# Changing a minibinder against a LysR substrate-binding domain

The target is a LysR substrate-binding domain-containing protein from Alphaproteobacteria.

Target sequence: MTIELGFNDRYVDLLEERWDVAVRIGRLANSALVARKLVAMRVVLCAAPSYLARRGTPTRLADLGDHDCLGHTNASLAGTTSWAFGKDGTIKVPISGSMCSDNGEALVRAAIAGQGLVYGPRFIAAEALRAGQLSELELDEPPMMLGAAYAITHPTRRPAAKTRAWIDFLAEALPALGTDW

Starting binder: SRREFLARWFGADPDSDDGDAVDIIIVYDPETDTFVRTGPRRAGSAMRVFFRRVAAVLREFARQQ

The two are predicted to dock like this:
């Protein structure tokens, strides 16, 4: 079996008419869709040791106002002005900082350089955390729950054998990456 | 909010009824015997990283065949 995962605009119109599997990131809503959990995902607040040595280590949400918070932006949303904490994401904390970007890897690189705090999906920072270039921070409220990646198949059509093999392989291989999530 | 987090990092529509999740559609292409991803061109940066890791895992698996 040959499996290649690519990003190709040529297939966009085909997919509007049918689909074999969807990958859902987030929380699994109550629905008739058949779902297989691939890997759990976490949100993390982190910063470089050099930044913490210079600016101190925050321990409470209220401390974030005294820190350089590197915000994620999006073309349809302005730069980030608050971060959401608490498992349901209901605790909004105002933030400000020297930089924002729509590229999470760029935010992680800036954080490694000691520029500020980054708050986002843990897997974006996993290598830096493993290498000790960033330290995970815990405040007086937990990070928002991100949920998981799920493979979703159509409720009334059984997936083809190749699709099932693809799902089964990913459900085994992705969690085996361990602390990368 | 969770909606804003998913919209920023993953490209979710912040105004959708299911703003707690974002989906990427996969179709099997029999001509190349491959699974191909499609979705909005504005997929968030975290979604792109996620699928890059998925691709790396799949390439390693195929090499062992």
């Amino acid at each position: 079996m040959t499996i290649e995962l690519g990003f190709n605009d040529r297939y966009v119109d085909l997919l509007e008419e049918r689909w074999d599997v969807a990958v859902r990131i987030g929380r699994l809503a109550n629905s008739a869709l058949v779902a297989r959990k691939l890997v759990a995902m976490r949100v993390v607040l982190c910063a470089a040791p050099s930044y913490l040595a210079r600016r101190g280590t925050p321990t409470r949400l209220a401390d974030l106002g005294d820190h350089d918070c590197l915000g994620h932006t999006n073309a349809s949303l302005a730069g980030t002005t608050s971060w959401a904490f608490g498992k349901d994401g209901t605790i909004k904390v105002p933030i400000s900082g020297s930089m924002c970007s729509d590229n999470g890897e760029a935010l992680v690189r800036a954080a490694i350089a000691g520029q500020g705090l980054v708050y986002g999906p843990r897997f974006i920072a996993a290598e830096a955390l493993r290498a000790g270039q960033l330290s995970e921070l815990e405040l007086d409220e937990p990070p928002m729950m991100l949920g998981a990646a799920y493979a979703i198949t159509h409720p009334t059509r059984r997936p083809a054998a190749k699709t099932r093999a693809w799902i089964d392989f990913l459900a085994e291989a992705l969690p085996a990456l361990g602390t990368d999530w | 909010s969770r909606r804003e987090f998913l919209a920023r990092w993953f490209g979710a529509d912040p105004d959708s009824d299911d703003g707690d999740a974002v989906d990427i559609i996969i179709v099997y292409d029999p001509e190349t015997d491959t699974f191909v991803r499609t979705g909005p061109r504005r997929a968030g940066s975290a979604m792109r990283v996620f699928f890059r890791r998925v691709a790396a895992v799949l390439r390693e698996f195929a090499r062992q065949q």

Every structure and binding outcome here comes from computation, not measurement.

## Phenylalanine 5 to serine and serine 45 to threonine

Were the binder to carry both changes, how would it fare against the template, the best design so far? Likely worse, so the starting binder stays. Phe5 rests against the target's Val43, Gly120, Pro121, Met144 and Leu146, whereas serine makes no lasting contact. Thr45 trades hydrogen bonds to the target's His72 and Gly104 for one to Asn103. Vacating a hydrophobic patch is a plausible cost, but neither change is tested alone.

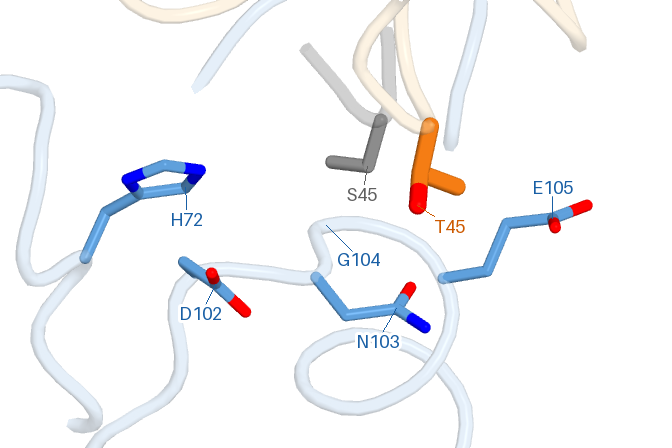
Serine 45 (gray, old) to threonine (orange, new), with the target's His72, Asn103, Gly104 and Glu105 in blue. Here and below, any dashes link polar atoms that lie close in one sampled model; the discussion ignores those that don't recur across predictions.

## Isoleucine 25 to valine

Is this mutant predicted to bind less well than the template? No, comparable binding is expected, and isoleucine stays. Both side chains reach from the binder's first strand to the target's Trp19, so the extra carbon seems dispensable.

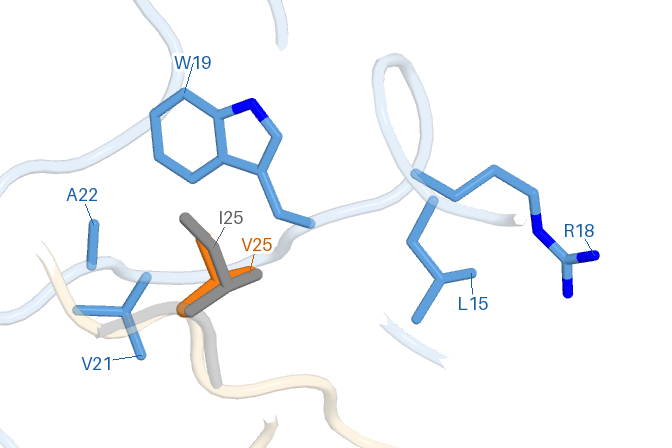
Isoleucine 25 to valine, beside the target's Trp19, Val21 and Ala22.

## Threonine 38 to leucine

Does this mutant show enhanced predicted affinity over the template? No, it is comparable and is set aside. Thr38, in the second strand, only grazes the target's Asn8 and Val12. Leucine settles against Val12, apparently too small a gain to matter.

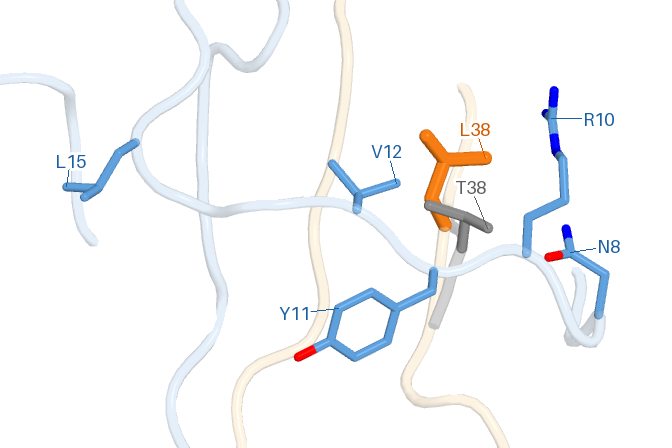
Threonine 38 to leucine, near the target's Asn8 and Val12.

## Alanine 7 to tyrosine

How would the binder fare with tyrosine here in its first helix? Likely on par with the template, which stands. Alanine hardly reaches the target's Asn74. Tyr7 hydrogen-bonds to it through the backbone and leans on the target's Leu77, but added bulk beside this loop brings no evident benefit.

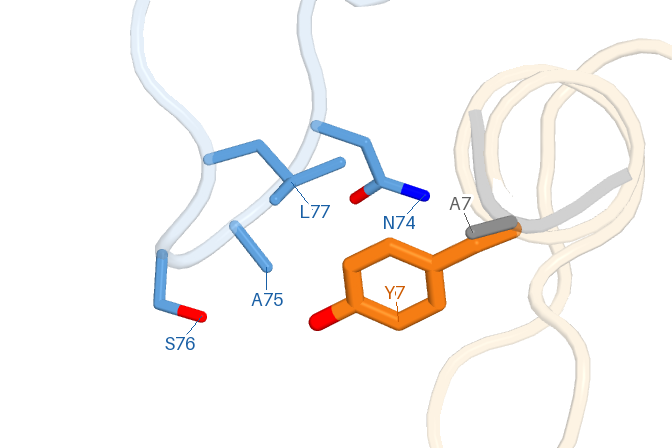
Alanine 7 to tyrosine, with the target's Asn74 and Leu77.

## Valine 36 to threonine and valine 57 to leucine

Would this double mutant be expected to bind less well than the template? No, better binding is expected, and it becomes the template. Thr36 lies against the target's Glu4, which valine only brushes. In the second helix, Val57 touches the target's Phe169, while the longer leucine reaches Leu170, Ala173, Leu174 and Leu177. Fuller hydrophobic packing and a polar neighbor for glutamate could both help, and their shares cannot be separated.

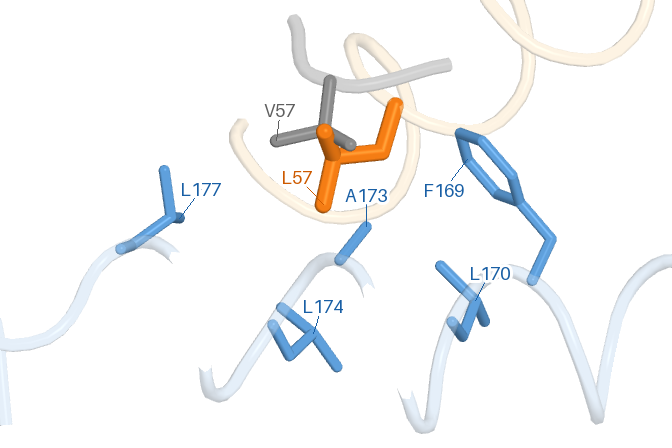
Valine 57 to leucine, among the target's Phe169, Leu170, Ala173, Leu174 and Leu177.

## Isoleucine 25 to leucine

Is this mutant's predicted affinity higher than the template's? No, it is similar, so isoleucine remains. Either residue contacts the target's Val12, Leu14, Trp19 and Ala22, suggesting that this patch accepts differently shaped aliphatic side chains.

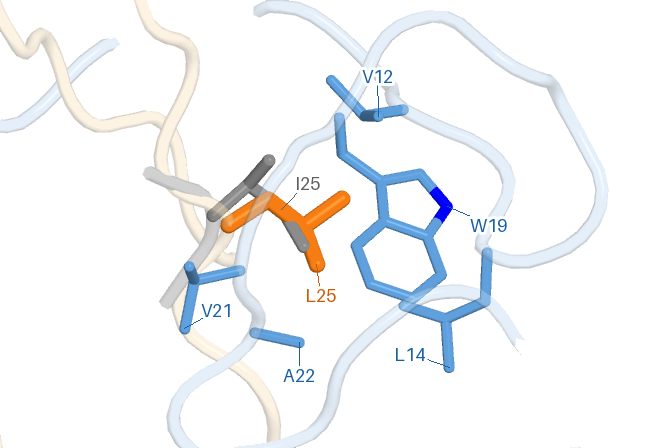
Isoleucine 25 to leucine, with the target's Val12, Leu14, Trp19 and Ala22.

## Arginine 2 to leucine

With leucine at position 2, how would the binder compare with the template? Likely about level, and the change is dropped. Arg2 sits near the target's similarly charged Arg27 and hydrogen-bonds to the Met145 backbone. Leucine loses that bond, removes the repulsion and adds contact with the target's Leu146. These effects may cancel.

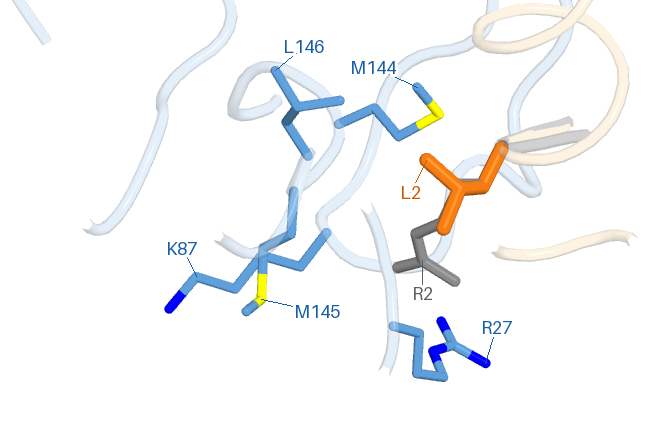
Arginine 2 to leucine, near the target's Arg27, Met144, Met145 and Leu146.

## Arginine 8 to glutamine

Is weaker binding predicted for this mutant than for the template? No, similar binding is expected, and arginine stays. Its side chain hydrogen-bonds to the target's Thr80 and the backbone of His72 and Ala78. Glutamine keeps only the binder's backbone bond to His72 and contact with Leu77, so the arginine's network appears optional.

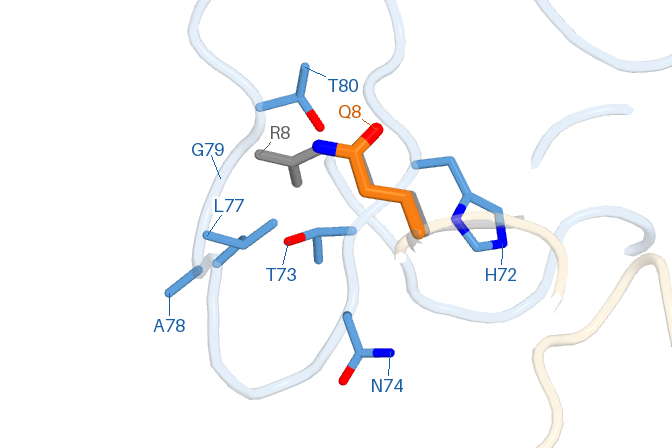
Arginine 8 to glutamine, beside the target's His72, Leu77, Ala78 and Thr80.

## Alanine 7 to methionine and phenylalanine 50 to leucine

Does this pair raise predicted affinity above the template's? No, it lowers it, and neither change is kept. Phe50, in the second helix, contacts the target's Val23, Ile25, Met41, Phe123, Ala149 and Trp181. Leucine retains only Ile25 and Trp181, while Met7 loses alanine's backbone bond to the target's Asn74. Since position 7 tolerates tyrosine, an underfilled pocket is the likelier cause, though this is unproven.

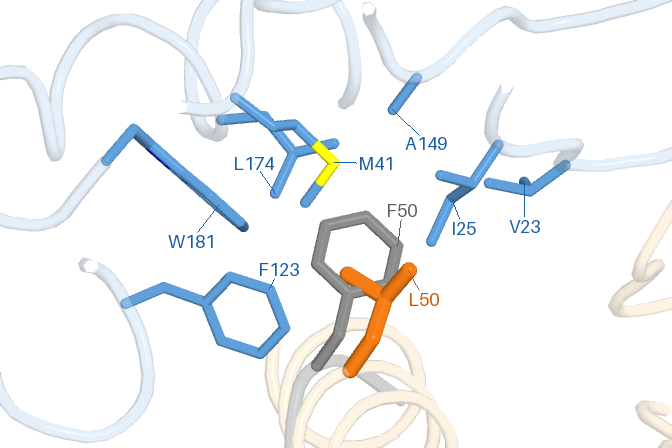
Phenylalanine 50 to leucine, among the target's Val23, Ile25, Met41, Phe123 and Trp181.

## Arginine 52 to lysine

Were the binder to carry lysine here, how would it fare? Likely as well as the template, which is retained. Arg52 forms a salt bridge with the target's Glu105, while lysine finds no steady partner. The bridge seems to contribute little.

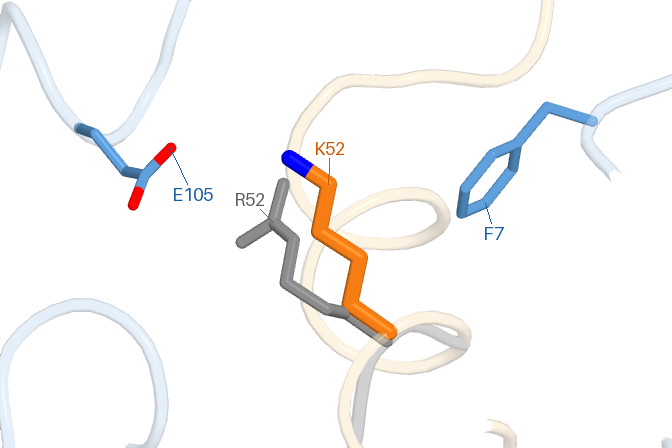
Arginine 52 to lysine, with the target's Phe7 and Glu105.

## Aspartate 33 to glutamate

Should this mutant be expected to bind less well than the template? No, it is predicted to match it, and aspartate stays. Both acids pair with the target's Lys162. Glutamate gives up contacts with the target's Met1 and Thr2 at no apparent cost.

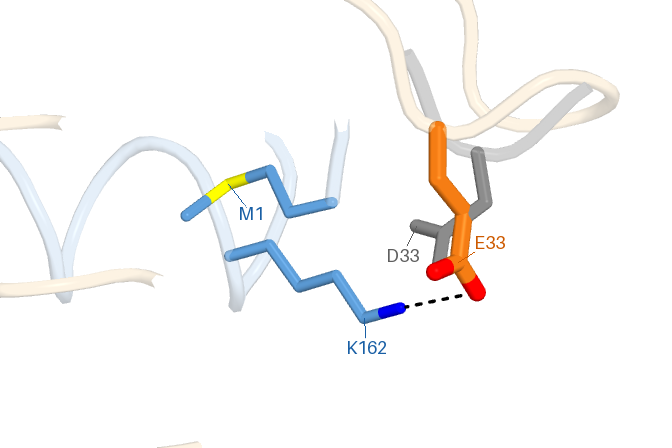
Aspartate 33 to glutamate, near the target's Met1 and Lys162.

## Arginine 8 to valine

Does this mutant show enhanced predicted affinity over the template? No, it is greatly diminished, and the change is discarded. Arginine engages the target's loop from His72 to Thr80, but the mutant cannot be placed reliably on the target at all. Lost arginine bonds alone cannot explain this, since glutamine is tolerated. Valine's lack of polarity or poor fit to a helix might contribute.

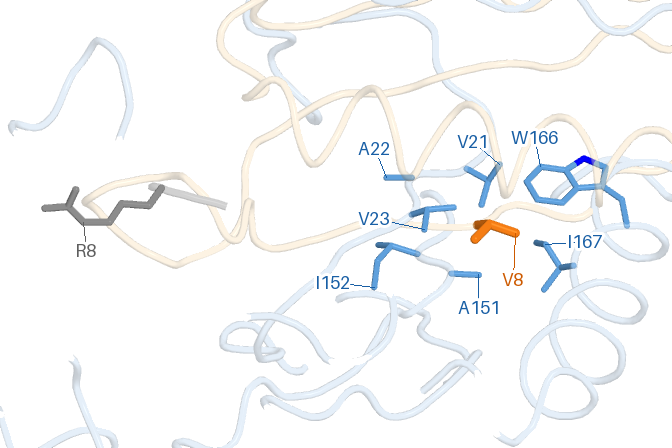
Arginine 8 to valine, with the mutant overlaid on the template's pose and the target's Val21, Val23 and Trp166 drawn.

## Phenylalanine 51 to tyrosine

How would tyrosine at this second-helix position fare against the template? Likely better, and this mutant becomes the template. Phenylalanine contacts the target's Leu5 and Phe7, whereas tyrosine contacts Glu4 and Phe7. A hydroxyl may suit the polar edge of this target strand while the ring preserves aromatic packing. Contacts also shift elsewhere, so the cause may not be purely local.

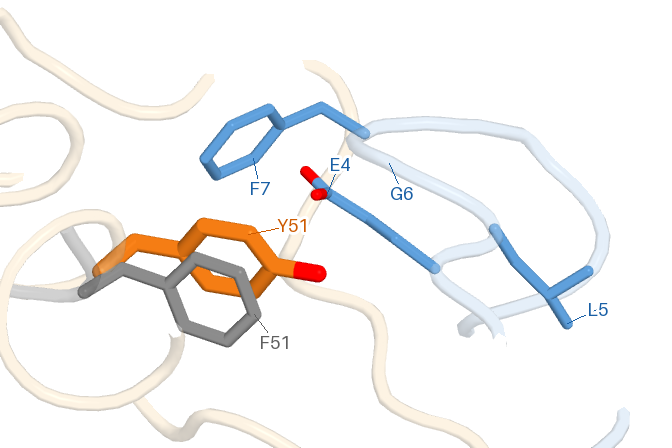
Phenylalanine 51 to tyrosine, along the target's Glu4, Leu5, Gly6 and Phe7.

## Arginine 37 to leucine

Would this mutant be expected to bind less well than the template? No, stronger binding is predicted, and leucine is carried forward. Arg37 forms a salt bridge with the target's Glu4 and pairs with the backbone of Ile3 and Leu5. Leucine instead pairs with Glu4 and Gly6 and lays its side chain against Leu5. The strands apparently realign, and hydrophobic contact in that alignment may outweigh the lost charge pair.

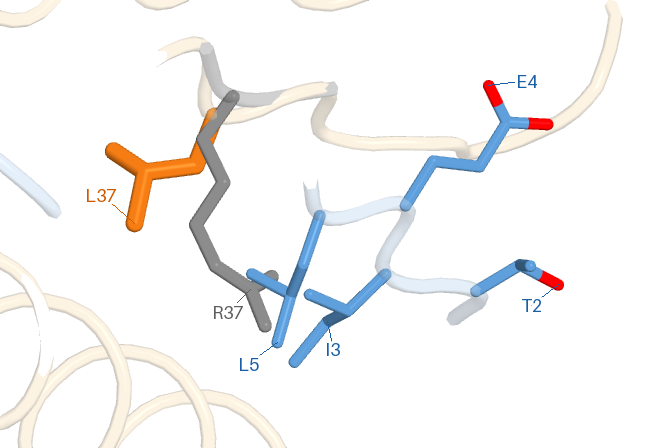
Arginine 37 to leucine, beside the target's Thr2, Ile3, Glu4 and Leu5.

## Glutamine 64 to arginine

Does this change improve predicted affinity over the template? No, it is comparable, and glutamine stays. Arginine rests on the target's Phe169, which glutamine only skims, but this contact at the end of the binder's helix seems peripheral.

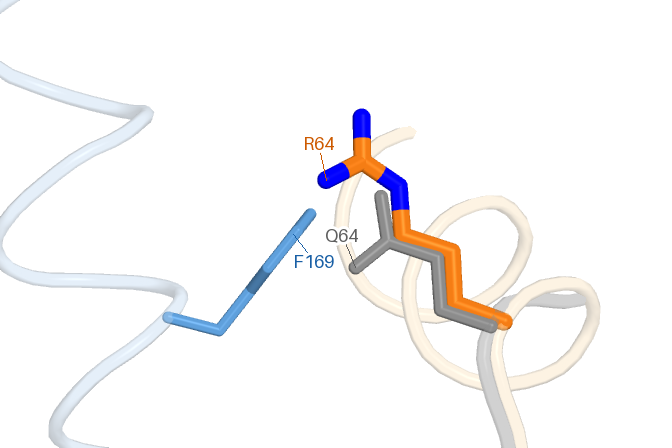
Glutamine 64 to arginine, next to the target's Phe169.

## Arginine 8 to threonine and isoleucine 25 to methionine

With both changes, how would the binder fare? Likely on par with the template, so neither is adopted. Thr8 keeps arginine's contact with the target's Asn74 but loses Leu77 and Thr80. Met25 lies against the target's Leu14 and Trp19, which isoleucine now only grazes. Threonine is branched like valine, hinting that polarity matters more than shape at position 8, although the different template and accompanying change blur that comparison.

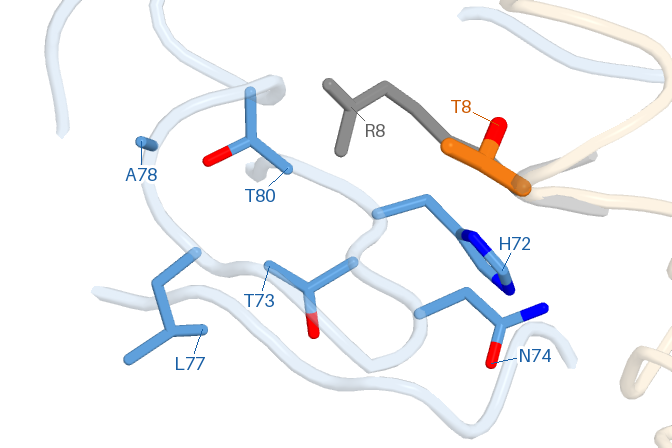
Arginine 8 to threonine, with the target's Asn74, Leu77 and Thr80.

## Glutamine 65 to glutamate

Is this mutant predicted to bind less well than the template? No, equivalent binding is expected, and the template stands. Either residue touches the target's Met1, and the new charge gains no salt bridge.

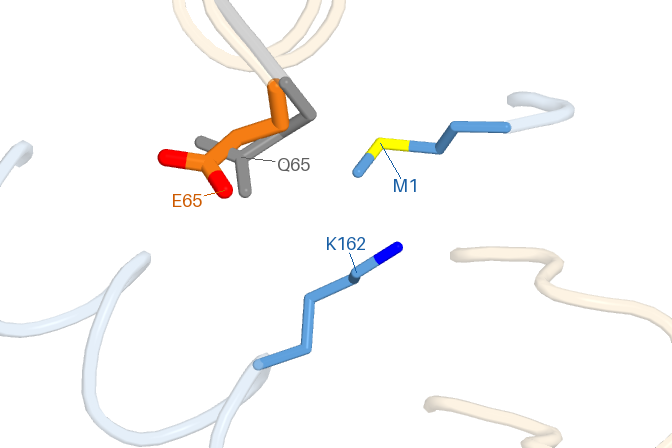
Glutamine 65 to glutamate, near the target's Met1 and Lys162.

## The resulting binder and the target's preferences

The best design carries valine 36 to threonine, arginine 37 to leucine, phenylalanine 51 to tyrosine and valine 57 to leucine. It is predicted to bind far better than the starting binder, with a confidently modelled interface.

Final binder: SRREFLARWFGADPDSDDGDAVDIIIVYDPETDTFTLTGPRRAGSAMRVFYRRVAALLREFARQQ

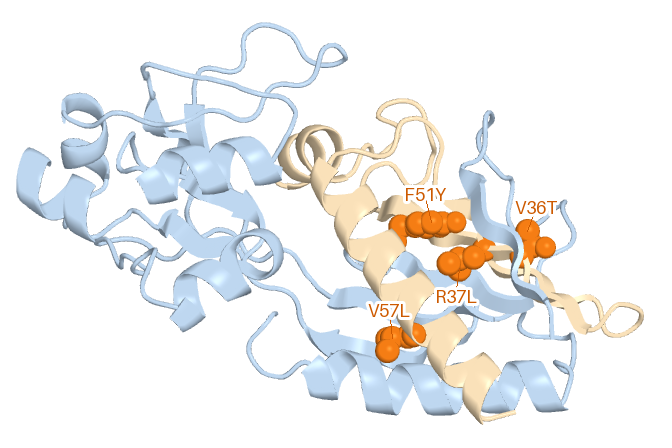
The final complex, with the target pale blue, the binder pale orange and the changed side chains as orange spheres.

The predictions favor a binder that pairs backbones with the target's strands, through binder residues 22 to 26 and 33 to 39, and covers the nearby hydrophobic surfaces. The binder's Phe5, Trp9 and Phe10 gather around the target's Pro121, while Phe50 fills the pocket by Val23 and Phe123. Large aromatics appear suitable here, though Trp9 and Phe10 are never varied.

The predictions also favor leucine at binder position 37 against the target's Leu5, and tyrosine at 51, which in the final model hydrogen-bonds to the target's Gly6 backbone. Leu57, facing the target's helix around Ala173, is favored together with the polar Thr36 beside the target's Glu4.

Binder position 25 accepts several hydrophobic residues, and the tested changes at 2, 33, 38, 52, 64 and 65 matter little. The predictions favor a polar residue at 8 and argue strongly against valine there. They also caution against shrinking Phe5 or Phe50, although both are tested only alongside another change.